# Mutating a nanobody against a thioredoxin domain-containing protein

The starting design is a nanobody (VHH) modelled against a largely helical face of a thioredoxin domain-containing protein from Bacillaceae. All structures and binding outcomes here are computed, and none is measured.

Target: MNNQTTINKAIYTFTPLCGTCQLAGKMLDIAKEVLPNASLEKVNLNYAKELAEEYQIQSVPCLILIKDNQPIEKIYAFHSVPYLVDQLKRITE

Starting nanobody: QVQLVESGGGLVQAGGSLRLSCAASESISSLLFIGWFRQAPGPEREFVATIFLGDGKIYYRNSVKGRFTISRDNAKNTVYLQMNNMKPEDTAVYYCAAIKLDARNPLTYTKYWGQGTQVTVSS

This is the structural model for those sequences.
């Protein structure tokens, strides 16, 4: 058995003062209702500046997709709930 | 208040087929999505197949892709799951679920669940 853990997850970053983050977060909530087993973490970037530096996050909202321990995409434009389901599926299953 | 009623569950031998139906108490066109979830012994219901009713986009769990087909009949307010080449690991309670957005506040939604229908695949 391999002792290394493979990480597949999505990280949604936001701040309380971000006007568009409330809608983006709710769209992700609905997308997770489609894919309840998707690993989704929501992070207030005000308390996670090392994360912003590590992933070079330029603005919020941002959805970071991590597959096999590697960031494969940073998403700033959330478009639609079906679009977000497509994105979450890339790191789920 | 959306009511969802599943039917078509039962016992089937491995390799066999079943067709599930989910009848909705209102037009399915008013729903954001509707689809099928299942729960085997264990803590979580898992996604099986869903359809987004605005653009018709369909999603399948990878393990059922090519074996299961979701479809709809808008006139009957019904969604179907055709399950072919069934395997013992498909044994579960199958639930129909839907999301309806609040007409007044699009950030608010309600999720509706059916009562579930048992599907058992014997080897």
């Amino acid at each position: 058995m391999n002792n290394q853990t493979t990480i597949n997850k999505a990280i949604y970053t936001f701040t309380p003062l971000c006007g568009t983050c409330q809608l983006a977060g709710k769209m992700l909530d609905i997308a997770k209702e489609v894919l309840p087993n998707a690993s989704l973490e929501k992070v207030n970037l005000n308390y996670a500046k090392e994360l912003a530096e590590e992933y070079q996050i330029q603005s919020v909202p941002c959805l970071i997709l991590i597959k096999d321990n590697q960031p494969i995409e940073k998403i700033y434009a959330f478009h639609s709930v079906p679009y977000l389901v497509d994105q979450l599926k890339r790191i789920t299953e | 208040q959306v009511q969802l009623v599943e039917s078509g569950g039962g016992l089937v031998q491995a390799g066999g087929s079943l067709r599930l139906s989910c009848a909705a108490s209102e037009s399915i066109s008013s729903l954001l999505f509707i689809g099928w979830f299942r729960q085997a012994p264990g803590p979580e219901r898992e996604f099986v197949a869903t359809i987004f009713l605005g653009d018709g986009k369909i999603y399948y769990r990878n393990s059922v892709k090519g074996r299961f087909t979701i479809s709809r009949d808008n006139a009957k307010n019904t969604v179907y799951l055709q399950m072919n080449n069934m395997k013992p690991e498909d044994t579960a309670v199958y639930y129909c679920a839907a999301i309806k957005l609040d007409a007044r506040n699009p950030l608010t939604y309600t999720k509706y669940w059916g009562q579930g229908t048992q599907v058992t695949v014997s080897s």

Numbering runs sequentially along each chain, not by an antibody scheme. The binder's F33, F37, F47, T50 and F52 gather around target V34, while CDR3 meets target K26, I30 and E33. CDR2 and the neighboring framework reach target P82, D86 and K89. Each mutant is made from the running best and compared with it.

## I to L at position 99

What happens when this CDR3 side chain keeps its size but changes its branching?

Prediction: Binding is improved. The binder's I99 rests against target E33, and L99 reaches target I30 as well. Branching farther from the backbone probably suits this hydrophobic neighbor. The mutant becomes the running best.

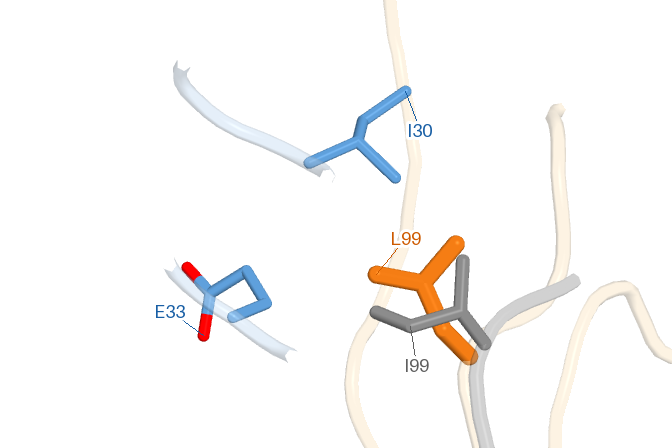
I to L at position 99 beside target I30 and E33, with the old side chain gray, the new one orange and target residues blue. Only one of the repeated predictions is pictured each time, with dashes for its possible hydrogen bonds; the discussion ignores those that don't recur across predictions.

## Y to G at position 59

How does the design respond to removing this CDR2 side chain?

Prediction: It is predicted to bind better. The binder's Y59 lies against target V85 and D86 and hydrogen-bonds to D86 and the P82 backbone, whereas G59 makes no lasting contact. Binder K57 trades its salt bridge with target D86 for contact with P82, and binder L32 reaches target I30. With binder T50 and F52 also losing contacts, these changes do not readily explain the gain. G59 is carried forward.

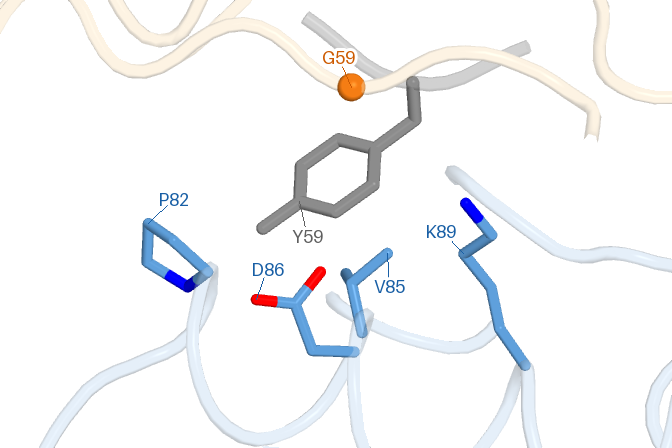
Y to G at position 59, with target P82, V85, D86 and K89.

## L to P at position 107

What does proline do at this point in CDR3?

Prediction: Binding is essentially unchanged. The binder's L107 touches target Q22 and K26, with a backbone hydrogen bond to K26. P107 gives these up, while binder F52 regains target V85. The leucine's contacts appear dispensable here, but the running best keeps L107.

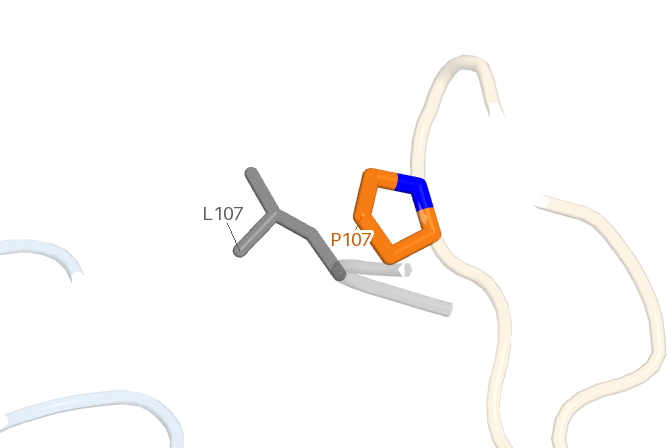
L to P at position 107, with the old binder laid onto the new pose and no target residue near enough to draw.

## F to Y at position 33

What follows from adding a hydroxyl to this CDR1 ring?

Prediction: Binding is sharply reduced. The binder's F33 sits against target E33 and V34, but Y33 keeps only V34. Binder L32 also leaves target I30, and L107 loses its hydrogen bond to target K26. A polar tip may fit poorly among these close contacts. F33 stays.

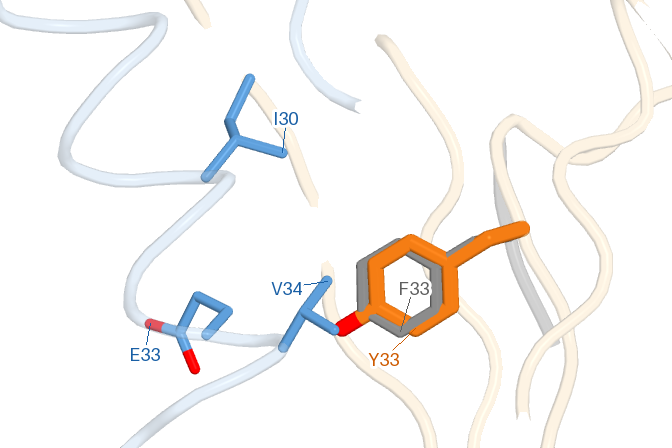
F to Y at position 33, with target I30, E33 and V34.

## K to Y at position 111

How does an aromatic ring fare in place of this CDR3 lysine?

Prediction: The mutation is strongly disfavored by the calculation. The binder's K111 lies along target E33, forming a salt bridge and a hydrogen bond to its backbone. The mutant yields no reliable pose, so its contacts cannot be read. Losing the charge pair is a plausible cause, and K111 is retained.

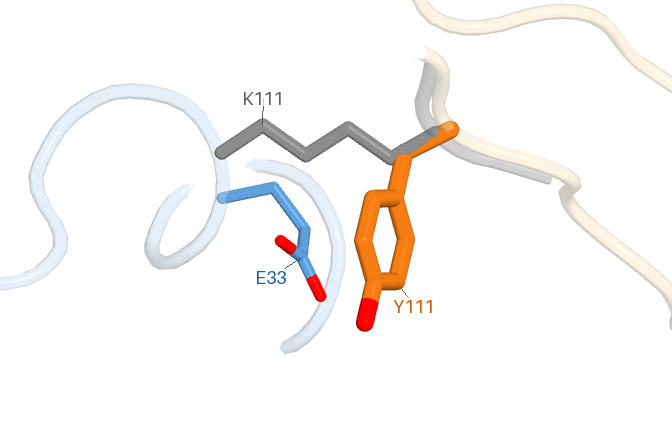
K to Y at position 111 near target E33, with the mutant laid onto the earlier design's pose.

## G to I at position 59 and N to D at position 105

What comes of a branched side chain in CDR2 together with an acid in CDR3?

Prediction: The pair is predicted to strengthen binding. Where binder G59 has no lasting contact, I59 nestles against target P82, V85 and K89. Binder T50 regains target V34, though L107 loses its hydrogen bond to target K26. Neither N105 nor D105 engages the target steadily. Hydrophobic contact at position 59 is an appealing explanation, but the mutations are not separated. Both enter the running best.

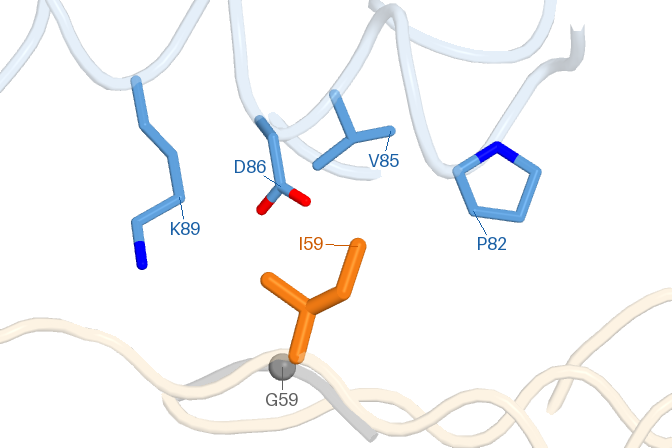
G to I at position 59, with target P82, V85, D86 and K89.

## L to F at position 32 and I to Y at position 59

What is the effect of new aromatic rings in CDR1 and CDR2?

Prediction: The mutant is predicted to bind much worse. Binder F32 keeps the leucine's contact with target I30 and adds V81. Binder Y59 exchanges target K89 for D86 and hydrogen-bonds to the P82 backbone. Farther away, binder R45 and N62 lose hydrogen bonds to target N37 and E93, respectively. The rings may shift how the nanobody sits, and neither is kept.

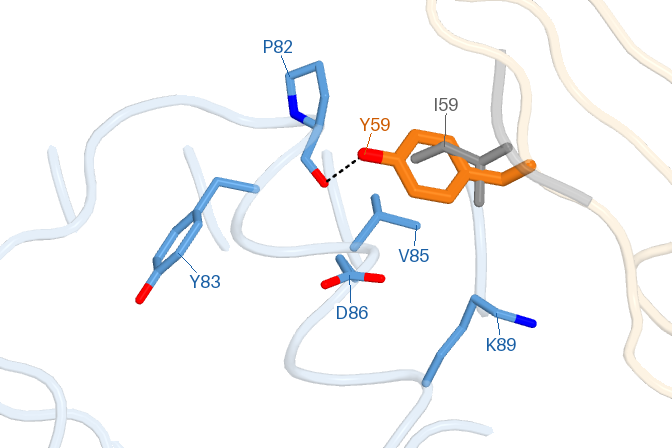
I to Y at position 59, with target P82, Y83, V85, D86 and K89.

## F to Y at position 33 and P to W at position 106

How does tyrosine in CDR1 combine with tryptophan in CDR3?

Prediction: Binding is reduced. Binder Y33 keeps target V34 but swaps the close fit against E33 for a hydrogen bond to its backbone. Unlike P106, binder W106 reaches the target, touching L23 and K26 and forming a backbone hydrogen bond with K26. Binder T50 loses target V34. The new contacts apparently fall short of offsetting the losses, and the pair is dropped.

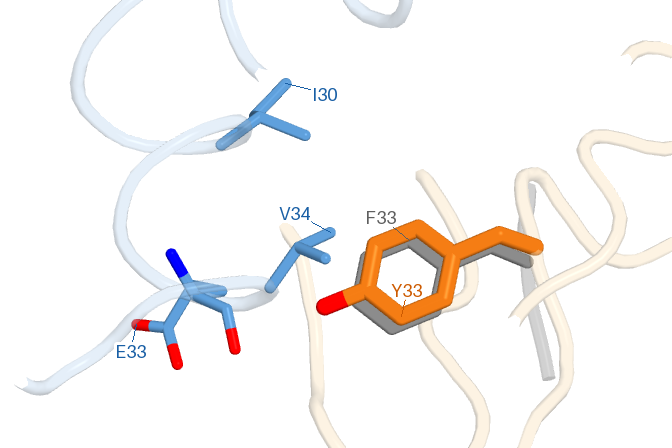
F to Y at position 33, with target I30, E33 and V34.

## F to Y at position 33 and T to M at position 50

What if that tyrosine comes with a longer side chain in CDR2?

Prediction: This pair is predicted to weaken binding. Binder Y33 again touches target V34 without resting on E33, and M50 only grazes the V34 that T50 sits against. Methionine's length brings no closer fit, though its own effect is not isolated. The running best stands.

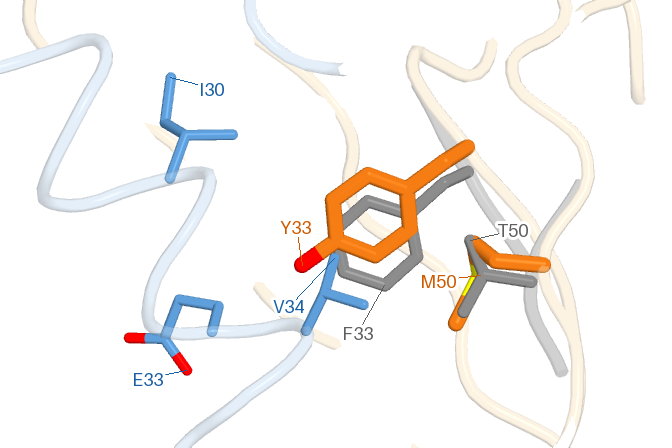
F to Y at position 33 and T to M at position 50, with target I30, E33 and V34.

## F to W at position 52 and Y to K at position 109

What do a larger CDR2 ring and a positive charge in CDR3 do together?

Prediction: The calculation disfavors them. Binder W52 extends the phenylalanine's contacts with target V81 and P82 to I30, V34 and V85. Binder K109 stays against target I30 and E33, replacing a hydrogen bond to E33 with a salt bridge. However, binder F37, R45 and L107 lose their respective contacts with target P36, N37 and Q22. Local gains may come at the expense of the wider fit. Neither mutation is adopted.

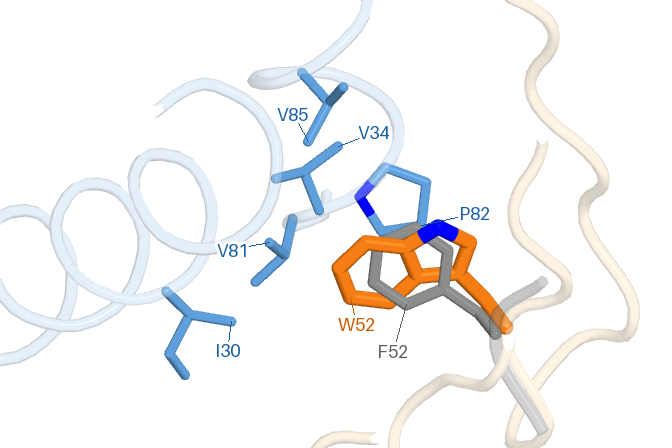
F to W at position 52, with target I30, V34, V81, P82 and V85.

## F to Y at position 52 and L to M at position 107

How does a hydroxyl on the CDR2 ring pair with methionine in CDR3?

Prediction: The mutant is predicted to bind worse. Binder Y52 keeps target P82 but loses V81, and M107 keeps target K26 but loses Q22. Binder F33 shifts from target E33 to V81. Since proline is tolerated at position 107 in an earlier design, the tyrosine is the likelier cause, though this is unproven. Both are set aside.

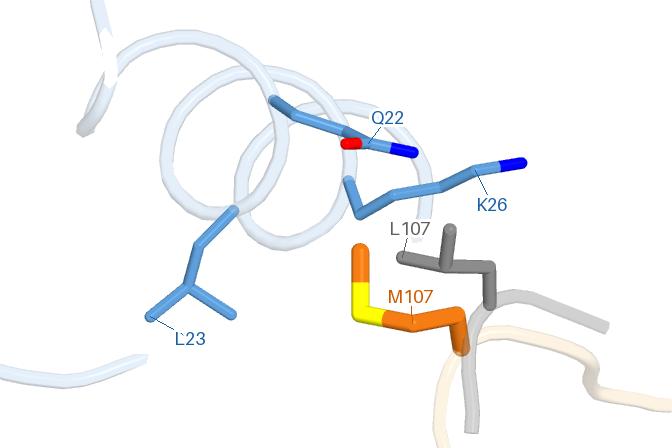
L to M at position 107, with target Q22, L23 and K26.

## P to Q at position 106

Does a flexible polar residue matter in place of this CDR3 proline?

Prediction: Binding is about the same. Neither P106 nor Q106 of the binder has a lasting target contact, which fits the lack of effect. P106 remains.

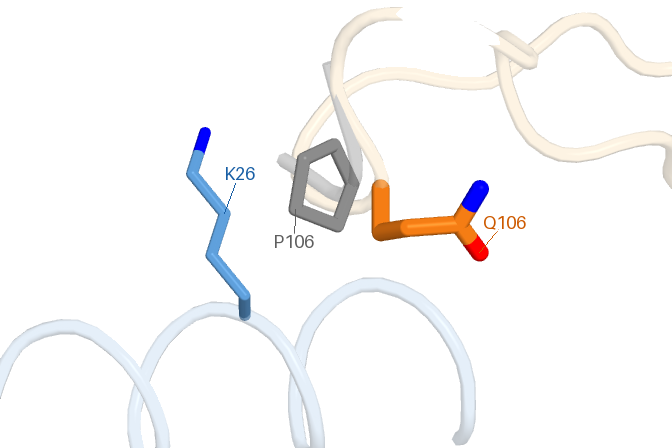
P to Q at position 106, with target K26.

## I to Y at position 59

What does the original CDR2 tyrosine do when restored alone?

Prediction: It is predicted to weaken binding. Binder Y59 hydrogen-bonds to target D86 and the P82 backbone, but loses the isoleucine's snug contact with P82 and K89. Binder F52 gains target V34 and V85, while L32 loses target I30. This patch seems to suit a compact hydrophobic group better than a long polar ring. The steeper drop when F32 accompanies Y59 suggests that F32 adds a cost there. I59 stays.

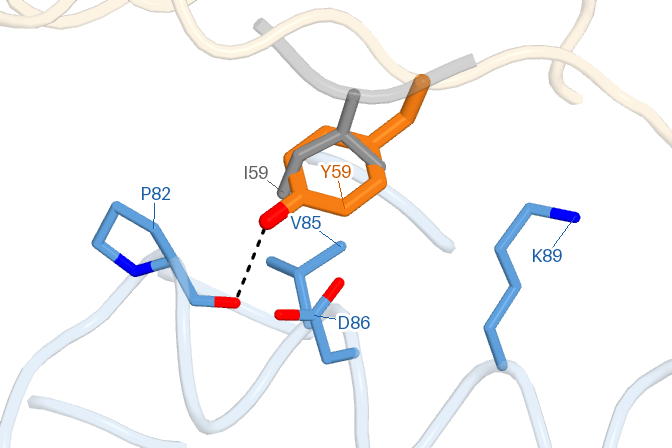
I to Y at position 59, with target P82, V85, D86 and K89.

## D to F at position 55

What happens when this CDR2 acid becomes a hydrophobic ring?

Prediction: There is no clear change in binding. Neither D55 nor F55 of the binder settles against the target, and a new contact between binder E44 and target N37 brings no evident benefit. The mutation is not kept.

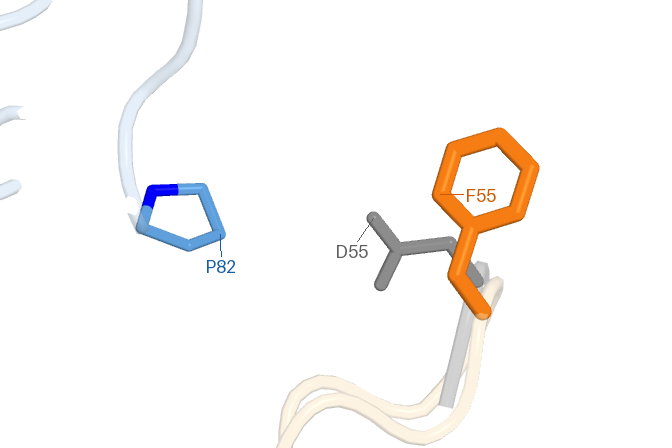
D to F at position 55, with target P82.

## D to G at position 55

And what if the same position has no side chain?

Prediction: Binding is effectively unchanged. Binder G55 also makes no lasting contact, although T50 slips off target V34. Position 55 appears tolerant, probably because it lies outside the contact surface. The running best retains D55.

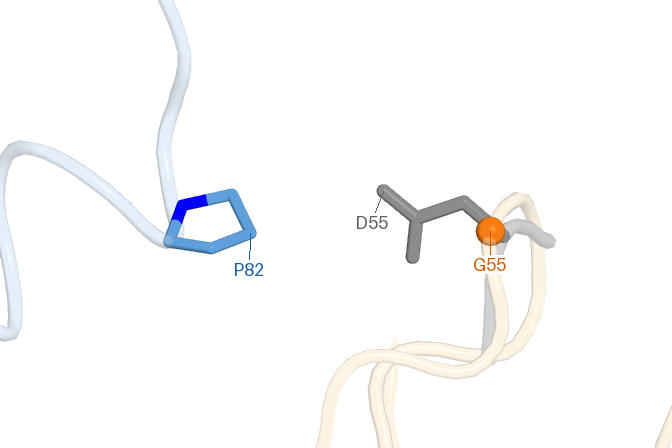
D to G at position 55, with target P82.

## I to L at position 59 and K to Q at position 111

How do different branching in CDR2 and a neutral amide in CDR3 fare?

Prediction: Binding is greatly reduced. Binder L59 holds target P82 and V85 but not K89. Binder Q111 still touches and hydrogen-bonds to target E33, but lacks the salt bridge and backbone bond. Binder Y109 gains target K26, while F33, F37 and T50 lose target E33, P36 and V34, respectively. Lost charge would fit the tyrosine result at position 111, but L59 may contribute. Neither is carried forward.

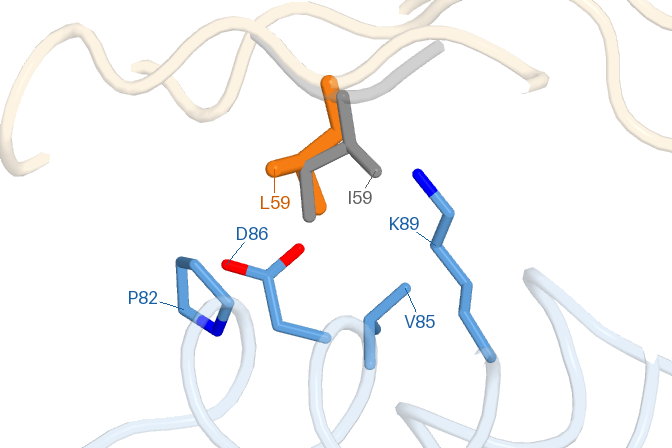
I to L at position 59, with target P82, V85, D86 and K89.

## The resulting design

The overall best carries Y to I at position 59, I to L at position 99 and N to D at position 105. It is predicted to bind far better than the start, with a confidently modelled interface.

Final nanobody: QVQLVESGGGLVQAGGSLRLSCAASESISSLLFIGWFRQAPGPEREFVATIFLGDGKIIYRNSVKGRFTISRDNAKNTVYLQMNNMKPEDTAVYYCAALKLDARDPLTYTKYWGQGTQVTVSS

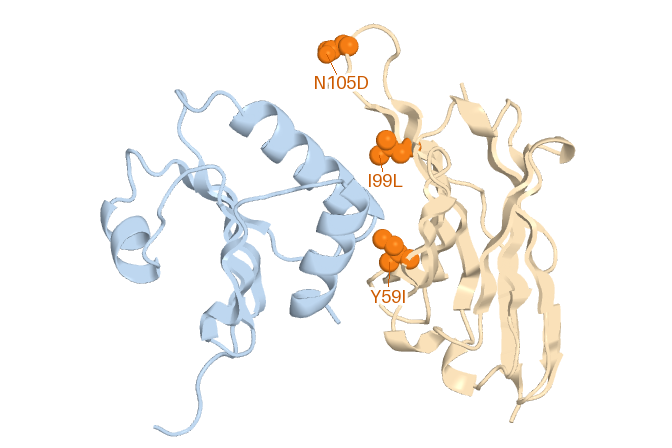
The whole final complex, with the target pale blue, the binder pale orange and side chains that differ from the start as orange spheres.

## What this target wants from a binder

The predictions favor hydrophobic cover for target I30 and V34, with leucine at binder position 99 and phenylalanine at 33. At target E33 they favor the binder's positively charged K111, accompanied by Y109. Against target P82, V85 and K89, they prefer compact isoleucine to tyrosine at binder position 59, with F52 covering target V81 and P82. The binder framework completes the modelled interface, through F37 and F47 at target V34 and Y60 and N62 at target K89.

The calculations argue against tyrosine at binder position 33 or 59 and against giving up K111. Larger rings at 32 and 52 are also disfavored, though only tested alongside other mutations. Binder positions 55, 106 and 107 tolerate the single substitutions tried. Extra contacts or hydrogen bonds do not ensure better predicted binding, especially when the rest of the interface loosens.